Q: What is the target, and where is the site?

A: It is a DinB-like domain-containing protein from Deinococcus. The site is largely helical, with neighbouring loops and strands.

Q: Here is the target: MNSVTRPQSGDYPPFYARYVNLAPEDDVVGAMLAQAPITRAAILSFAERPDFRYAPDKWSVKGVMGHMADTERVFGFRALWFARADPSPLPGFEQDGWMAASDFEAQPLEALLAGFEAARTSNLHLLRQLAPEAWERRGQASGHDFTVRAYAHLLLGHERAHLQILAERYT

And the starting binder, a nanobody numbered sequentially along its chain: QVQLVESGGGLVQPGGSLRLSCAASRSNIRDRLSGWYRQAPGKERESVASHLPGGTIEYADSVKGRFTISRDNAKNTVYLQMNSLKPEDTAVYYCTTMAPGGVEPSWGQGTQVTVSS

Co-folded model of the target and the binder:
């Protein structure tokens, strides 16, 4: 009998299906490792215009990168929390408020990218340590139920979704 | 940040209809995902209807054929038309949205729907 290797229906809210679909790999940890140089190259292609916004009310490239780093930390913490079977529900975060409270614009783009890479490395170490049963544990964040496996795929899918937005809109 | 205000809830007899409205402000819903959730007493919040990326619409099995999600971008409003209401549809109904590329939905305060004879 083959074990489950991808998030199933009910393991994440419907709003997150796009992110899960952007991370279709059975080996999500291996996929995250393979993604790292791709993300680095994509972000550094903006080195000459890191403050660019495609519309006045949209985040700069630095803002997007900072948000990706913040999300890596939050999603990694949620994965840890659920993997440890803590029954307490976790709060959501207000990403626009976090952006407004941030100092991302004062940072070099490469420094923001390095922050994301450090958070990703920490999350990879966590995920590699998990016993098989930990991947199926569930918890509540922002009023929704998720499995640990769903969050592992959300880490990768959210990263890829923002790279798509950068490629498509930040022209 | 977007603010969401639900309206249109109330008391209705089985078999009746209600139309819930969710007025959005401080952001346009045009580019956002939109949905309705409900929470009955003693139960977890559950998805009812979702307007997903690519124009896909999903409904919970328990409401398919009876409920319709829609939106009016000019009025910046999301709707839930609820027909053939049943007592098990009794719940607080919440409007929710999420930006493309976002990771946290915004929620309204909720509106009570009570289906009772």
């Amino acid at each position: 009998m083959n074990s489950v290797t991808r998030p199933q229906s009910g393991d994440y809210p419907p709003f997150y299906a796009r992110y899960v679909n952007l991370a279709p790999e059975d080996d999500v940890v291996g996929a995250m490792l393979a993604q790292a140089p791709i993300t680095r190259a994509a972000i550094l292609s903006f080195a000459e215009r890191p403050d660019f916004r495609y519309a006045p009310d949209k985040w700069s490239v630095k803002g997007v990168m900072g948000h990706m780093a913040d999300t890596e930390r939050v999603f990694g913490f949620r994965a840890l929390w659920f993997a440890r079977a803590d029954p307490s529900p976790l709060p959501g975060f207000e990403q626009d408020g976090w952006m407004a409270a941030s100092d991302f614009e004062a940072q070099p783009l490469e420094a923001l990218l390095a922050g994301f890479e450090a958070a990703r490395t920490s999350n990879l170490h966590l995920l590699r340590q998990l016993a098989p049963e930990a991947w199926e544990r569930r918890g509540q964040a922002s009023g929704h139920d998720f499995t640990v496996r769903a969050y592992a795929h959300l880490l990768l899918g959210h990263e890829r979704a923002h790279l798509q937005i950068l490629a498509e809109r930040y022209t | 940040q977007v603010q969401l205000v639900e309206s249109g809830g109330g008391l209705v007899q089985p078999g009746g209809s209600l139309r819930l409205s969710c007025a959005a402000s401080r952001s346009n819903i045009r580019d956002r995902l939109s949905g309705w959730y409900r929470q009955a007493p003693g139960k977890e919040r559950e998805s009812v209807a979702s307007h997903l990326p690519g124009g896909t619409i999903e409904y919970a099995d328990s409401v398919k054929g009876r409920f319709t999600i829609s939106r009016d971008n000019a009025k910046n409003t999301v709707y839930l038309q609820m027909n053939s209401l049943k007592p098990e549809d009794t719940a607080v109904y919440y409007c929710t949205t999420m930006a493309p590329g976002g990771v946290e939905p915004s929620w309204g305060q909720g509106t009570q729907v009570t289906v009772s004879s």

How do they meet?

A: Binder CDR3 reaches target Y16, Y19, R78 and F93, while residues from all three CDRs gather around target P14 and F15. Every structure and binding effect here is computed, not measured. Each mutant is compared with the template, the best design so far.

Q: Which way does S50R, in CDR2, shift predicted affinity?

A: Sharply downward. Serine grazes target P14 and F15; with arginine, no reliable pose emerges. A long, charged side chain probably fits poorly against these nonpolar rings.

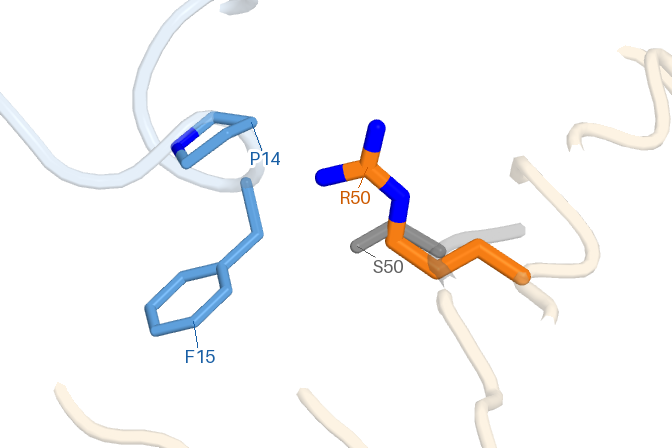
Binder S50R beside target P14 and F15, with the old side chain gray, the new orange and target residues blue. Only one of the repeated predictions is pictured each time, with dashes for its possible hydrogen bonds; some don't hold up in repeat predictions, and the text doesn't count them.

Q: Is E104M, in CDR3, likely to gain or lose affinity?

A: Likely to lose a great deal, and the pose becomes uncertain. Glutamate forms a salt bridge with target R78, hydrogen-bonds to S142 and the F93 backbone, and packs against G92 and F93. Methionine presumably cannot replace those polar interactions.

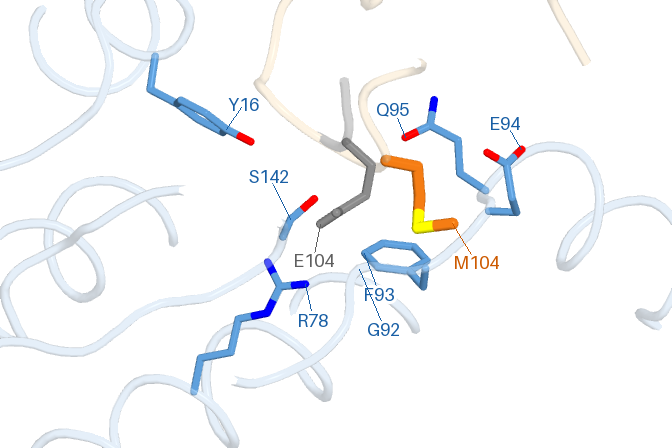
E104M overlaid on the earlier pose, near target R78, F93 and S142.

Q: Does T97Y, in CDR3, do anything to binding?

A: Yes, it is predicted to weaken it. Either residue only brushes target F15, so the ring adds little. Binder L52 loses F15 and V103 gains target H67, but the cause is unclear.

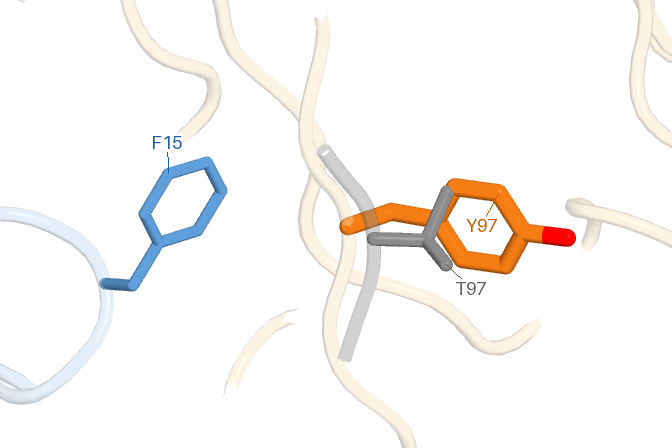
T97Y beside target F15.

Q: Imagine the template with only M98F, in CDR3. How would affinity compare?

A: Lower, by prediction. Both residues pack against target F15 and Y16, but binder S47 loses target P14 and L52 loses F15, while V103 gains H67. The rigid ring may nudge neighbours that flexible methionine accommodates.

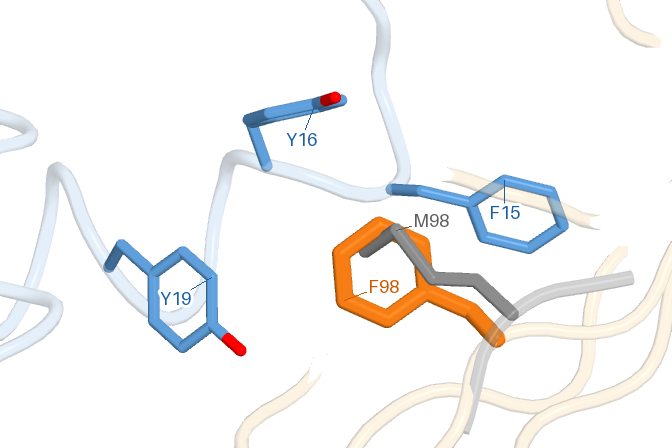
M98F among target F15, Y16 and Y19.

Q: Does E58M, in CDR2, undermine what the template does well?

A: Yes, expected affinity falls. Glutamate skims target P14, and methionine makes no lasting contact. So small a change hardly explains the drop.

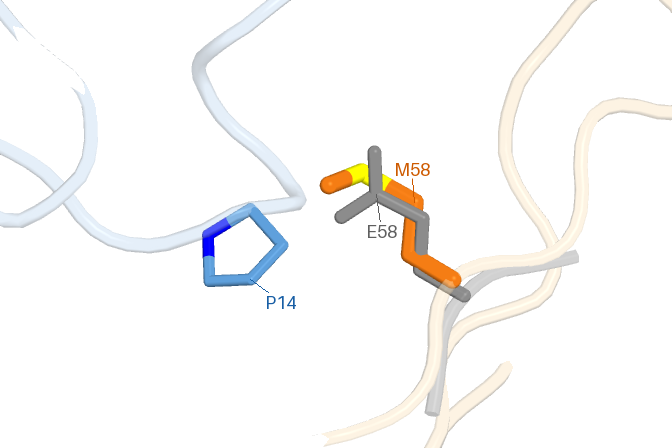
E58M near target P14.

Q: Would A99K, in CDR3, count as affinity-maturing?

A: Yes, predicted affinity rises, and this mutant becomes the template. Alanine has no stable partner, whereas lysine reaches target D96 for a salt bridge, plausibly the source of the gain. Binder S50 also settles against target P14, although contacts with target F15, T71 and H162 slip elsewhere.

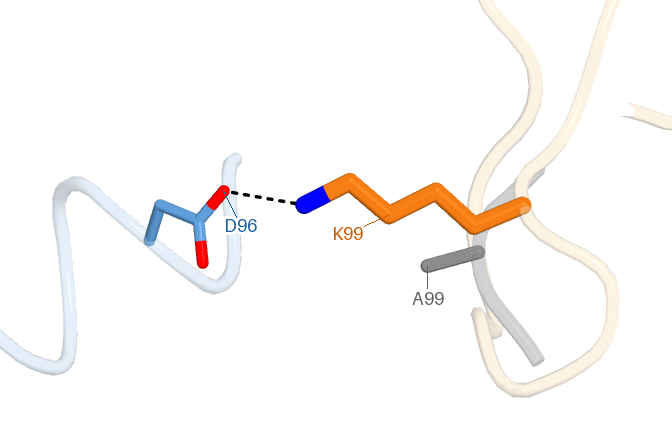
A99K beside target D96.

Q: In which direction does L33P, in CDR1, move affinity?

A: Downward, in the prediction. Proline packs against target F15 as leucine does, but binder Y37 loses a hydrogen bond to target H144, and S50 loses P14. Proline's constrained backbone may distort the loop.

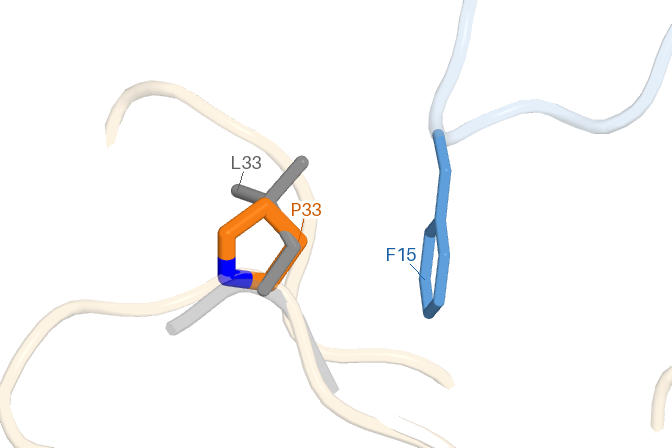
L33P beside target F15.

Q: Do S34T, S50T and G101A together, one per CDR, gain or lose affinity?

A: Likely neither, so the template stays. Binder position 34 still grazes target F15, and T50 adds F15 to its P14 packing. A101 keeps the backbone hydrogen bond to target Y19 and adds one to H162, while binder Y37 loses its bond to H144. These small substitutions seem tolerated as a group.

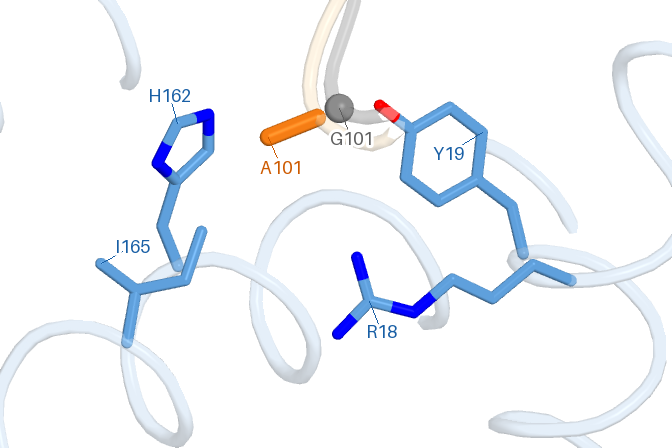
G101A near target R18, Y19, H162 and I165.

Q: Does combining G35L in CDR1 with K99N and V103Y in CDR3 affect binding?

A: Yes, predicted binding weakens greatly, leaving no trustworthy pose. In the template, G35 grazes target F15, K99 pairs with D96, and V103 nestles among Y19, F75, F93 and H158, its backbone bonding to Y16 and Q95. Crowding or the lost charge could be responsible, but no mutation is isolated.

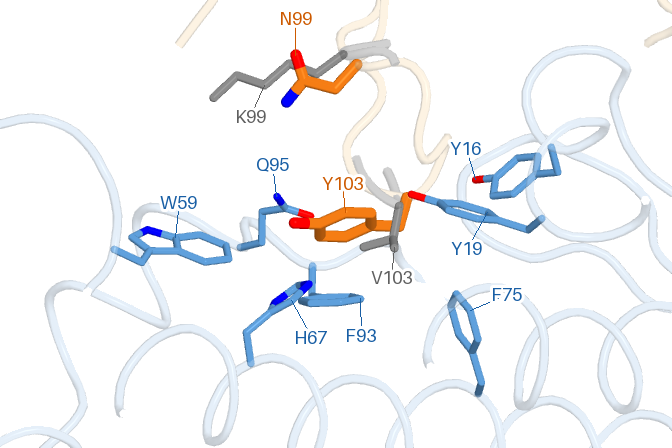
V103Y and K99N overlaid on the earlier pose, near target Y16, Y19, F75, F93 and Q95.

Q: Suppose only L52A, in CDR2, differs from the template. How does affinity compare?

A: It is modelled as lower. Leucine packs against target P14, which alanine seems too short to reach. Binder S50 also loses P14, and Y37 loses H144. New contacts, including a salt bridge from binder D31 to target R169, apparently fail to compensate.

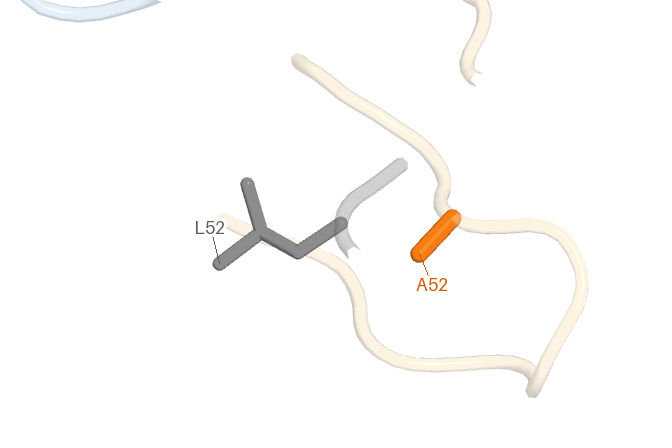
L52A with the old binder overlaid on the new pose, and no target residue near enough to draw.

Q: Does E104I, in CDR3, undermine the template?

A: Yes, predicted affinity falls steeply, with no dependable pose. Isoleucine, like methionine, can neither pair with target R78 nor hydrogen-bond to S142, suggesting that hydrophobic bulk cannot stand in for the carboxylate.

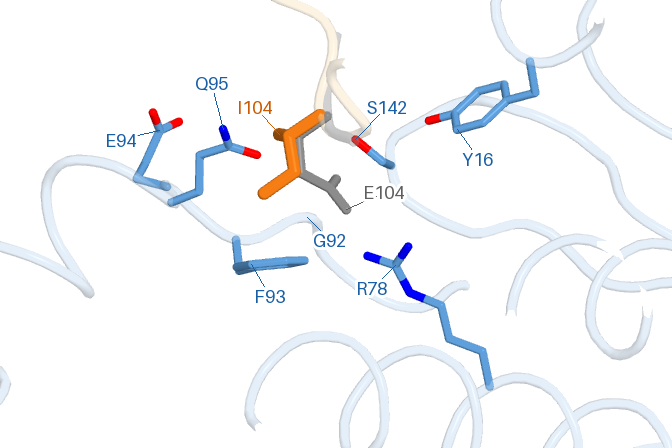
E104I overlaid on the earlier pose, near target R78, F93 and S142.

Q: Would G35D, L52Y and E104D together, one per CDR, mature affinity?

A: No, computed affinity erodes. The pose shifts: D35 packs against target F15 and pairs with R18, while Y52 gives up P14 and merely brushes R18. D104 keeps the R78 salt bridge and hydrogen-bonds to Y16 instead of S142. Binder Y37 loses target H144, and S50 loses P14. Keeping the acid may help preserve a pose, but blame cannot be apportioned.

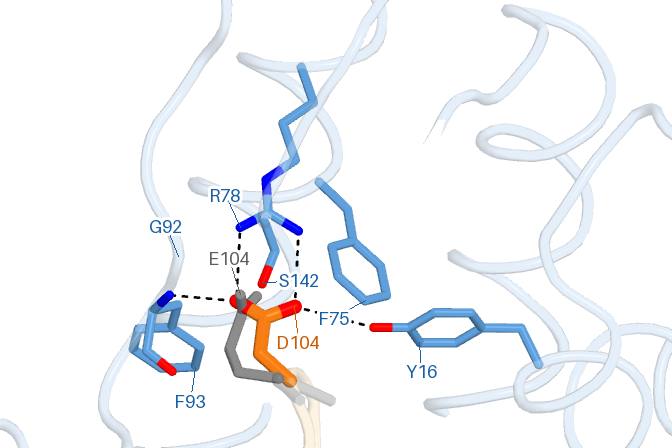
E104D among target Y16, R78, F93 and S142.

Q: Which way does L52G, in CDR2, take affinity?

A: Likely downward. Leucine's packing against target P14 disappears, along with binder S50's contact there and Y37's bond to H144, though binder G101 gains backbone bonds to target H158 and H162. As with alanine, the missing side chain probably leaves this edge unsupported.

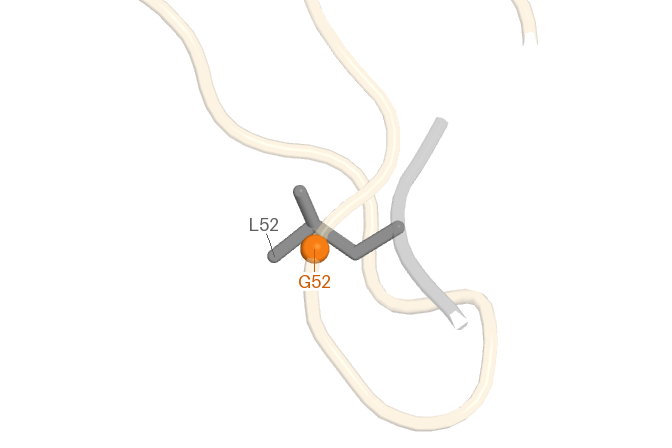
L52G with the old binder overlaid on the new pose, and no target residue near enough to draw.

Q: Is L33M, in CDR1, likely to gain or lose affinity?

A: Likely to gain, and it joins A99K in the template. Methionine keeps leucine's packing against target F15, and binder L52 regains F15 while P53 leaves R18. A flexible side chain may fit around that ring better than leucine or proline.

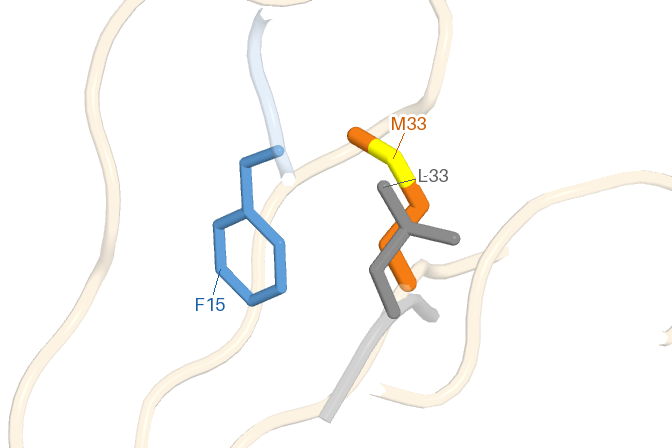
L33M beside target F15.

Q: Do S34L, G55N and G101D together, one per CDR, change binding?

A: Yes, they are predicted to strengthen it, and all are carried forward. Binder position 34 still grazes target F15, 55 has no steady partner, and 101 keeps its backbone bond to Y19. Binder K99 even loses its salt bridge to D96. The contacts do not explain the gain, and no single mutation earns the credit.

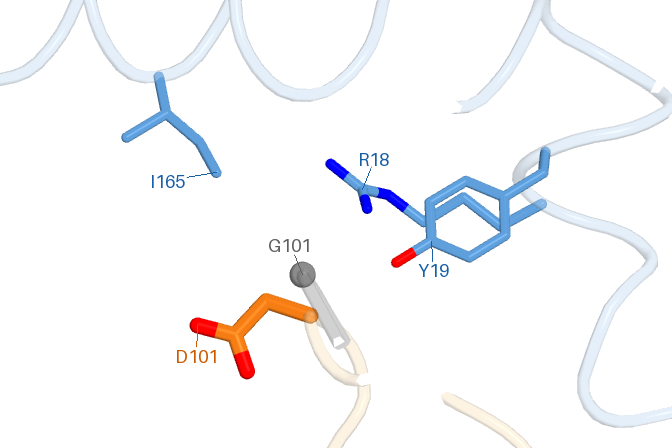
G101D near target R18, Y19 and I165.

Q: Which design is best overall?

A: The one carrying L33M, S34L, G55N, A99K and G101D, predicted to bind far better than the start, with a confidently modelled interface: QVQLVESGGGLVQPGGSLRLSCAASRSNIRDRMLGWYRQAPGKERESVASHLPGNTIEYADSVKGRFTISRDNAKNTVYLQMNSLKPEDTAVYYCTTMKPDGVEPSWGQGTQVTVSS

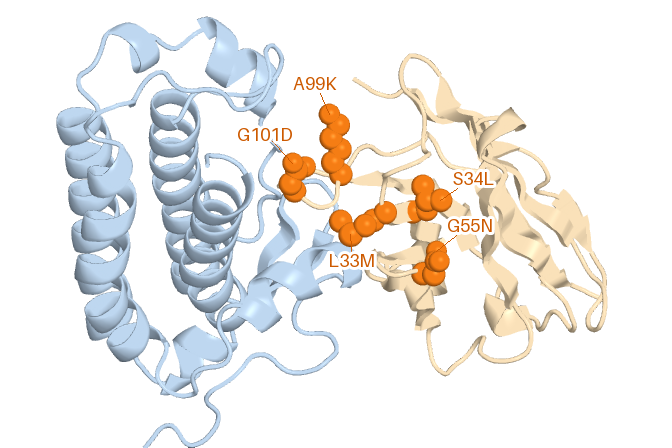
The final complex, target pale blue and binder pale orange, with side chains that differ from the start as orange spheres.

Q: What does this target want from a binder?

A: The predictions favor a nonpolar cradle for target P14 and F15: methionine at binder 33 and 98, leucine at 52 and a small residue at 50, supported by T96 and P105. In CDR3, they favor glutamate at 104 facing target R78, with V103 against F75 and F93, and the backbone of 101 to 103 bonding to Y19 and Y16. Lysine is preferred to alanine at 99, though its salt bridge does not persist. Framework aromatics Y37 and W107 cover target H144.

They disfavor hydrophobic replacements at binder 104, arginine at 50, shrinking 52, proline at 33, methionine at 58, and the aromatic rings tried at 97 and 98.